User: The target is an RNA methyltransferase from Actinomycetes, with this sequence: MVVLDPPRAGAGRKTVEHLSSLGARRIAYVACDPAALARDLAYFRDGGYRVRTLRVFDLFPMTHHVECVAILEPAEKGR
The starting design is a nanobody, numbered sequentially along the chain: QVQLVESGGGLVQAGGSLRLSCAASGSISSIDLMGWYRQAPGKQRDFLAVIDIDGDEGYADSVKGRFTISRDNAKNTAYLQMNSLKVEDTAVYYCAAITIRPGLTLYWGQGTQVTVSS

Co-folded model of the target and the binder:
């Protein structure tokens, strides 16, 4: 499993395309802004991934930060 | 396919409370995340709160303790309870929804104005 915790603005298209080419069976994408997360998830979809789950967590209780976690997996027609 | 309609905005005095609603309609199987944002004139749209389909919530630091998000999955509706309102909370408030089935989509409402007077 690959874990991605990009900056607030997101990972960006080029980073997502590179990660998609690595062929990971599971990607965990962690973000604090749901709208930025949705943009990057669309880039992963173009790279052959689908969103398996999307949930809110408090991954770092001492920091009191919102963490939206998307679990990605290769799509049926994937790569 | 999904439309979001916000309601409950208006004029309120500082220290007061408002409850916003966001009703989702259209071709909906499930909505994975619902959330609230706001935008003051000349500023970027700011994240406020998010809630997942299981009811787990998250808040921006600026509103934690004053704002509460909730949802009613049977009605496909999210709520934002805003307490202890300040003049700096004046903004257009937007509802957002994210679905992951049949594919990933982000939806926005048209916005509702909240004005807090001193």
């Amino acid at each position: 499993m690959v874990v991605l915790d990009p900056p607030r603005a997101g990972a960006g298209r080029k980073t997502v395309e590179h990660l998609s080419s690595l062929g990971a069976r599971r990607i965990a994408y962690v973000a604090c802004d749901p709208a930025a997360l949705a943009r990057d998830l669309a880039y992963f979809r173009d790279g052959g991934y689908r969103v398996r789950t999307l949930r809110v967590f408090d991954l770092f209780p001492m920091t009191h930060h919102v963490e939206c976690v998307a679990i990605l997996e290769p799509a049926e027609k994937g790569r | 396919q999904v439309q979001l309609v916000e309601s409950g905005g208006g004029l309120v005095q500082a220290g007061g409370s408002l409850r916003l609603s966001c009703a989702a309609s259209g071709s909906i199987s499930s909505i994975d995340l619902m959330g609230w944002y706001r935008q003051a004139p000349g500023k970027q749209r700011d994240f406020l709160a998010v809630i997942d389909i299981d009811g787990d919530e998250g808040y921006a630091d600026s509103v934690k303790g004053r704002f509460t998000i909730s949802r009613d999955n049977a009605k496909n509706t999210a709520y934002l309870q805003m307490n202890s309102l300040k003049v700096e909370d004046t903004a257009v408030y937007y509802c957002a929804a994210i679905t992951i089935r049949p594919g990933l989509t982000l939806y926005w409402g048209q916005g509702t104005q909240v004005t807090v007077s001193s």

Model: Every structure and every verdict on binding here comes from computational prediction; none has been measured.

User: The starting nanobody is the working design. Assess whether I to Q at position 98, in CDR3, is likely to gain or lose affinity.

Model: Likely to lose affinity, by a large predicted margin, so I98 stays. In the working design I98 sits against the target's P34, A38 and L54, an apolar patch. With Q98 the model no longer settles on a reliable placement, so no new contacts can be read. The likely reason is that a polar amide suits that greasy surface poorly.

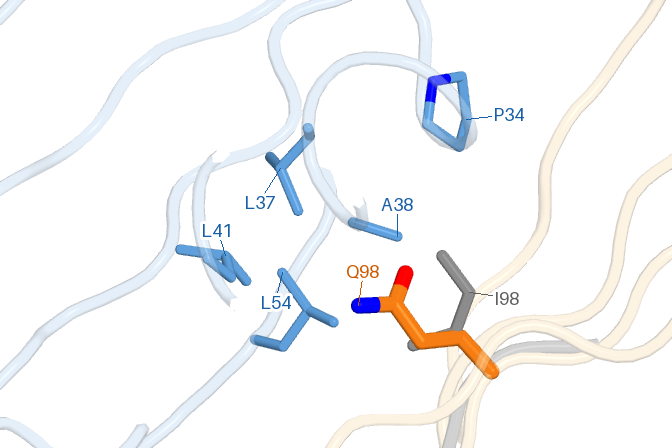
I98Q laid onto the earlier design's pose, with the old side chain in gray, the new one in orange and target residues including P34, A38 and L54 in blue. Here and below, any dashes link polar atoms that lie close in one sampled model; the text follows the consensus of the predictions, so the two can differ.

User: Would you expect D to E at position 52, in CDR2, to destabilise the complex?

Model: Yes, the complex is likely destabilised, and badly; D52 is kept. D52 lies against the target's R55 and V56, and its side chain hydrogen-bonds to the backbone of V56. The mutant gives no dependable pose. E keeps the negative charge but is longer, so the extra length probably doesn't fit where D does.

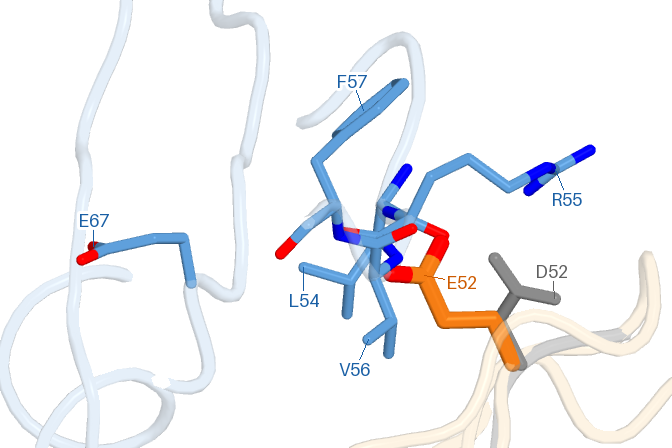
D52E laid onto the earlier design's pose, with target residues including L54, R55 and V56.

User: Predict the consequence of three mutations together: D to L at position 32 in CDR1, and D to Q at 54 and G to L at 58, both in CDR2.

Model: Probably much weaker engagement, so none is carried forward. D32 packs against the target's L54, D54 forms a salt bridge with R55, and G58 only grazes V56 and V66. The mutant's interface can't be modelled with confidence. Q54 has no charge to pair with R55, which may contribute, but the three changes can't be separated.

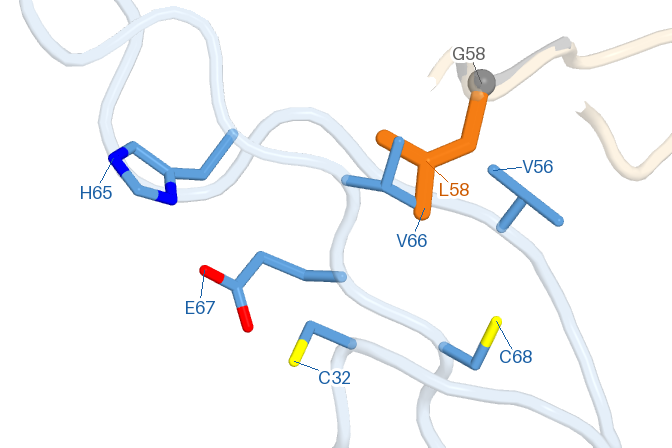
G58L laid onto the earlier design's pose, with target residues including V56, H65 and V66.

User: Assess whether L to A at position 104, in CDR3, is likely to gain or lose affinity.

Model: Likely to lose affinity, again by a wide margin; L104 remains. Its side chain rests on the target's L41 and A42. A104 leaves the prediction without a trustworthy pose. A is apolar too, but much smaller, so the probable problem is lost bulk against that helix.

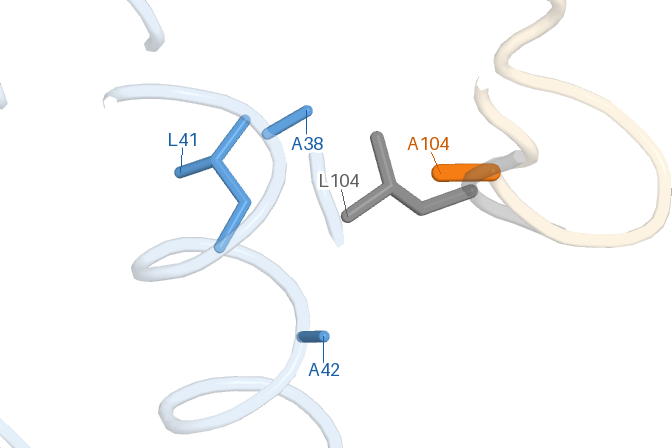
L104A laid onto the earlier design's pose, with the target's A38, L41 and A42.

User: Would you expect I to S at position 53, in CDR2, to destabilise the complex?

Model: No, complex stability likely stays about the same, and the working design is unchanged. I53 makes only slight contact with the target's R55, while S53 is modelled hydrogen-bonding to it. Against that, the binder's R101 now lies near the target's R50, and two positive charges repel. The gain and the cost may roughly cancel.

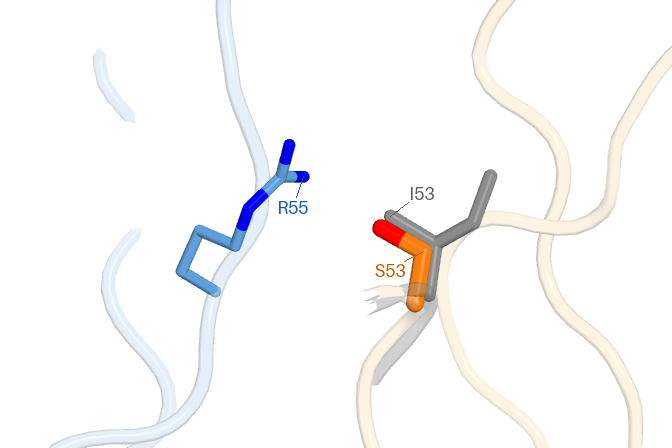
I53S beside the target's R55.

User: Predict the consequence of I to N at position 100, in CDR3.

Model: Probably much weaker engagement, so I100 stays. I100 packs against the target's V51, T53 and L54. With N100 the predicted complex loses its defined pose. A polar side chain is likely a poor partner for a largely apolar strand surface.

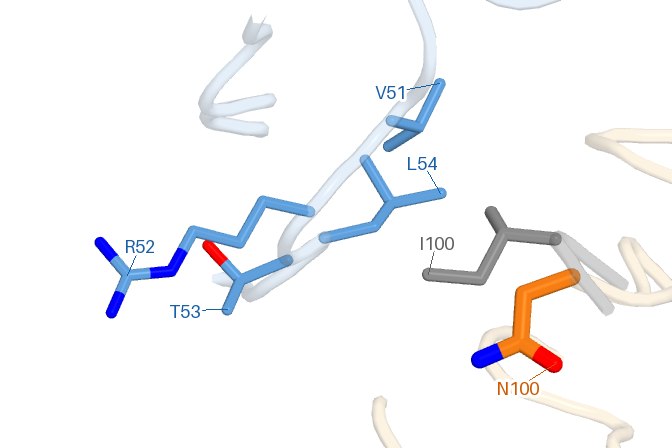
I100N laid onto the earlier design's pose, with the target's V51, R52, T53 and L54.

User: Assess whether D to L at 52, D to G at 54 and I to L at 98, made together, are likely to gain or lose affinity.

Model: Likely to lose affinity, heavily, and all three are dropped. D52 and D54 both engage the target's R55, D54 through a salt bridge, while I98 covers P34, A38 and L54. The mutant has no reliable modelled interface. Removing two negative charges beside R55 is a plausible cause, though this test can't clear or blame L98.

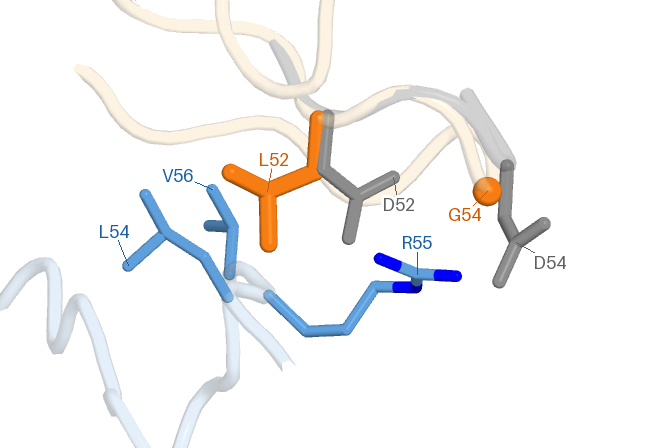
D52L and D54G laid onto the earlier design's pose, with the target's L54, R55 and V56.

User: Now three changes in CDR3: I to L at 100, L to V at 104 and L to F at 106. Would you expect them to destabilise the complex?

Model: Yes, the complex is likely strongly destabilised, and the working design stands. I100 covers V51, T53 and L54 on the target, L104 meets L41 and A42, and L106 meets A35 and A38. No credible pose emerges for the mutant. All three replacements are apolar, so polarity isn't the issue; altered shape may be, but which change matters is unknown.

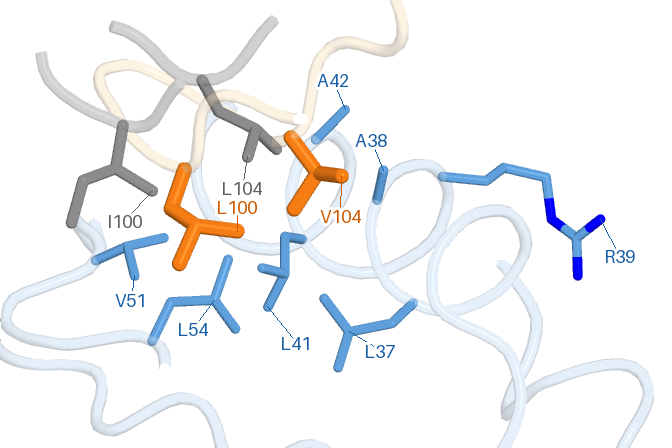
I100L and L104V laid onto the earlier design's pose, with target residues including L41, A42, V51 and L54.

User: Predict the consequence of V to L at 50, D to S at 52 and D to E at 54, all in CDR2.

Model: Probably much weaker engagement; none is kept. V50 packs on the target's P34 and V56, beside the contacts D52 and D54 make with R55 and V56. The mutant's placement is too uncertain to read. S52 gives up a negative charge near R55, one possible factor among three changes that aren't isolated.

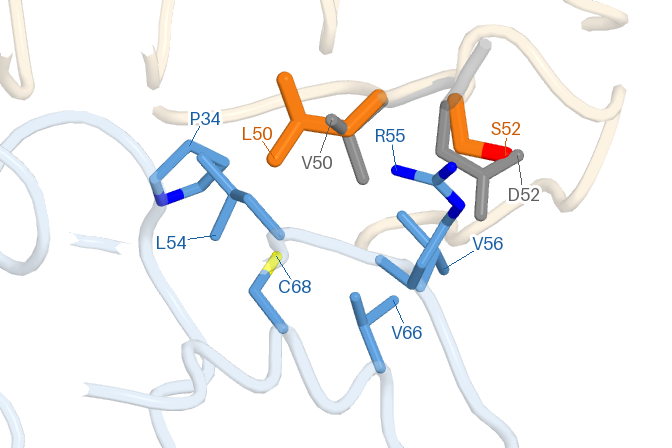
V50L and D52S laid onto the earlier design's pose, with target residues including P34, R55 and V56.

User: Assess whether D to G at 56 in CDR2, with I to L at 98 and L to F at 106 in CDR3, is likely to gain or lose affinity.

Model: Likely to gain affinity, by a large predicted margin, so all three mutations enter the working design. F106 now reaches P34 as well as A35 and A38 on the target, and the binder's F47 adds contact with V66. L98 keeps A38 and L54 but gives up P34, D32 and I100 lose their packing on L54, and G56 still only brushes V56. The broader aromatic contact at 106 may help, but the three changes came together, so none can claim the credit.

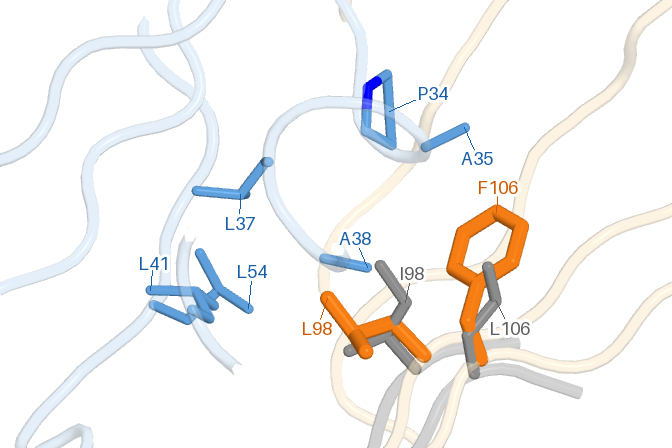
I98L and L106F, with target residues including P34, A35, A38 and L54.

User: In this new working design, would you expect I to H at position 100 to destabilise the complex?

Model: Yes, the complex is likely strongly destabilised, so I100 is retained. H100 still packs on the target's V51, as I100 does, but the binder's Y37 and W108 both lose their packing on A35. As with N100, a more polar side chain probably suits this apolar spot less well.

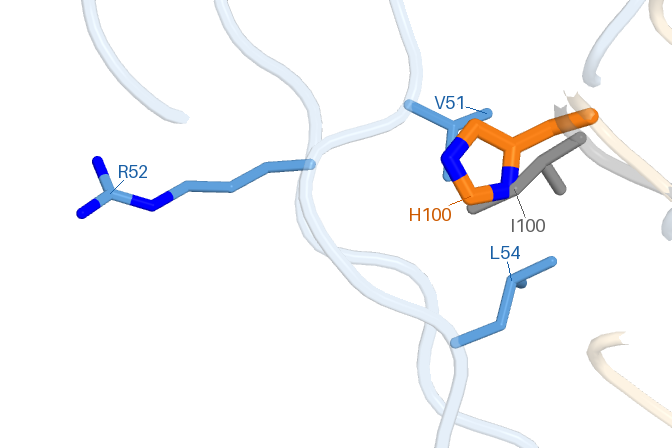
I100H, with the target's V51, R52 and L54.

User: Predict the consequence of E to I at position 57, in CDR2.

Model: Probably no real change in engagement, and E57 stays. Both E57 and I57 make only marginal contact with the target's V56. With so little touching the target, swapping a charged side chain for an apolar one likely has little to act on.

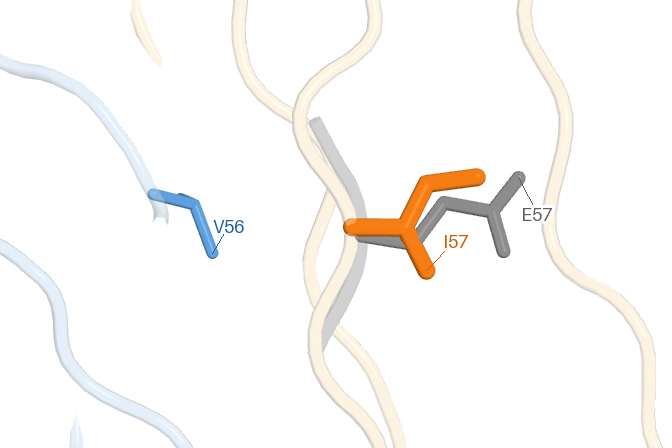
E57I beside the target's V56.

User: Assess whether L to F at position 33, in CDR1, is likely to gain or lose affinity.

Model: Likely to lose affinity, and by a lot; L33 remains. It packs on the target's L54. F33 leaves the model unable to place the binder confidently. F is apolar as well, so its larger ring is the likelier trouble.

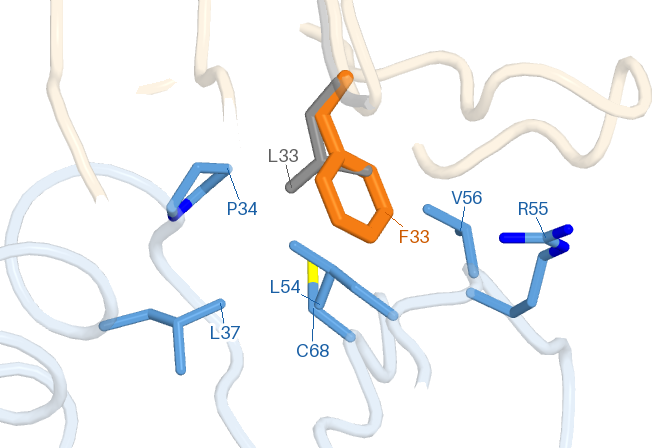
L33F laid onto the earlier design's pose, with target residues including P34, L54 and V56.

User: Would you expect D to E at position 32, also in CDR1, to destabilise the complex?

Model: Yes, the complex is likely destabilised, to a large degree, and D32 is kept. That is hard to explain from the contacts: in the working design D32 hardly meets the target's L54, and E carries the same charge. The mutant yields no firm pose to examine.

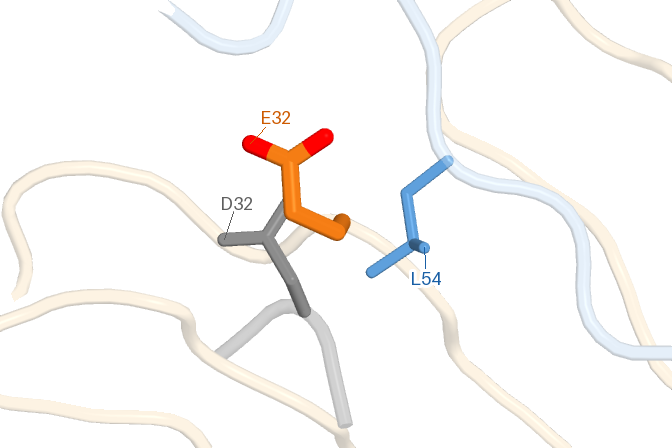
D32E beside the target's L54.

User: Predict the consequence of D to G at 52, L to G at 104 and F to Q at 106, together.

Model: Probably much weaker engagement, so the working design keeps D52, L104 and F106. G52 loses the hydrogen bond to V56's backbone and the packing on R55, G104 only skims A38, L41 and R45, and Q106 no longer reaches the target's P34. I100 regains packing on L54, which evidently isn't enough in the prediction. Lost side-chain bulk and charge probably all weigh in, in unknown shares.

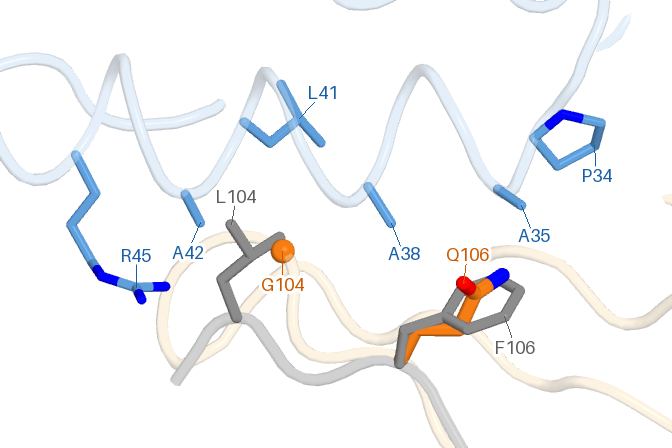
L104G and F106Q, with target residues including P34, A35, A38 and L41.

User: Assess whether L to G at position 33 is likely to gain or lose affinity.

Model: Likely to lose affinity, by a large margin; L33 stays. G has no side chain to cover the target's L54, and the predicted complex has no dependable pose. Since the larger F33 also fares badly, the position seems to favor something close to L in size.

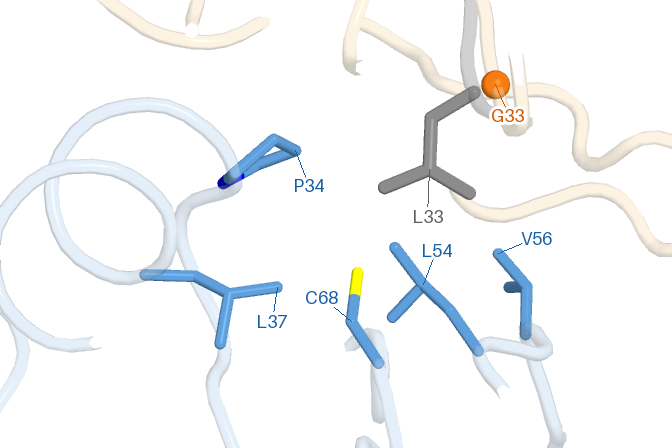
L33G laid onto the earlier design's pose, with target residues including P34, L54 and V56.

User: Would you expect L to I at position 104 to destabilise the complex?

Model: No, the complex is likely stabilised, a clear predicted improvement, and I104 joins the working design. L104 packs on the target's L41 and A42; I104 keeps L41 and exchanges A42 for R45. I is as apolar as L but branched differently, which may suit this surface better, though the contacts alone don't show why.

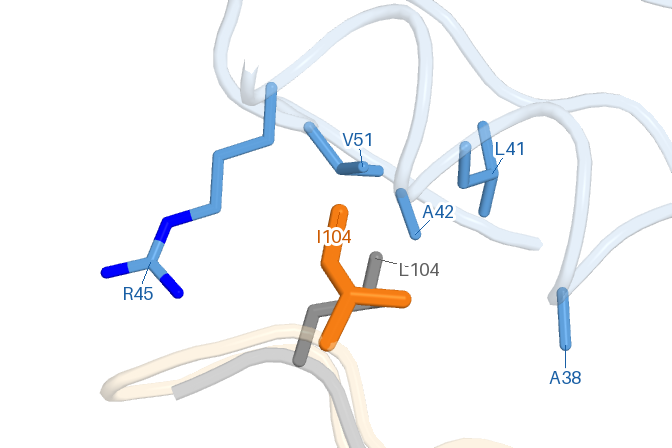
L104I, with target residues including L41, A42 and R45.

User: Predict the consequence of I to T at position 53, now that 104 is I.

Model: Probably no real change in engagement, and I53 stays. T53, like I53, only lightly touches the target's R55. The backbone of the binder's P102 gains a hydrogen bond to R45, yet the prediction barely shifts. As with S53, this edge position appears tolerant.

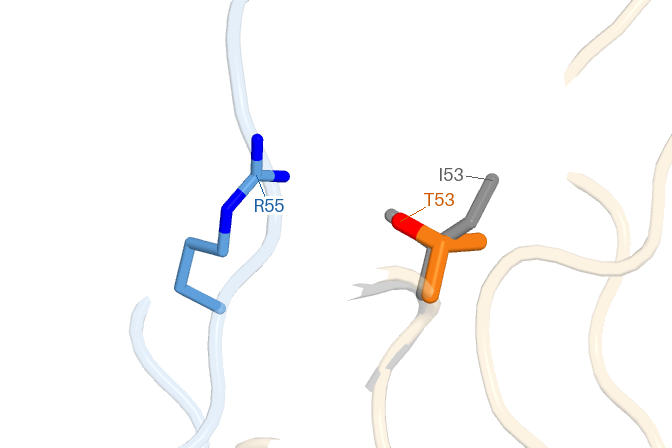
I53T beside the target's R55.

User: Which design comes out best overall?

Model: The working design as it now stands, predicted to bind far better than the start. It carries D56G, I98L, L104I and L106F: QVQLVESGGGLVQAGGSLRLSCAASGSISSIDLMGWYRQAPGKQRDFLAVIDIDGGEGYADSVKGRFTISRDNAKNTAYLQMNSLKVEDTAVYYCAALTIRPGITFYWGQGTQVTVSS

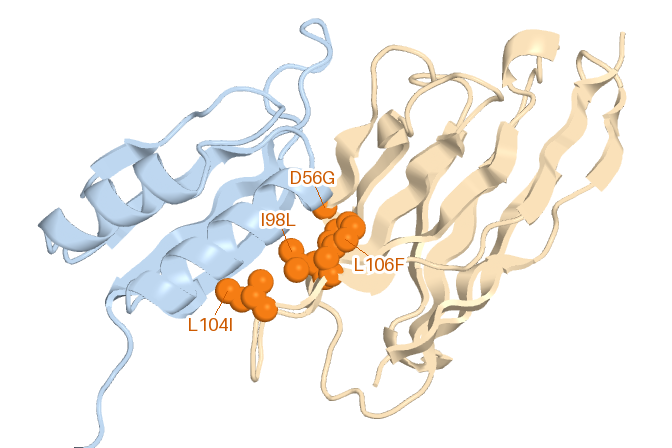
The whole final complex, with the target in pale blue, the binder in pale orange and the side chains that differ from the start as orange spheres.

User: So what does this target want from a binder?

Model: The predictions favor an apolar CDR3 surface facing the target's helices and the strand beside them. Position 98 wants an apolar side chain: Q fares badly alone, while L appears in the best design. Position 100 favors I, with N and H both poor. Position 104 needs apolar bulk; I beats L, and A is too small. At 106, F belongs to the mutant that improved most, but also to one that failed, so its value may depend on its neighbors.

In CDR1, keep L33, since both F and G are predicted to hurt, and keep D32, though its role is unclear. In CDR2, keep D52, which pairs with R55 and V56; even E is unfavorable there. D54 offers a salt bridge to R55, and every mutant that replaces it does worse, but always alongside other changes. Positions 53 and 57 look forgiving.

What to avoid, then, is polar side chains at 98 and 100, shrinking 104, and resizing 33 or 52.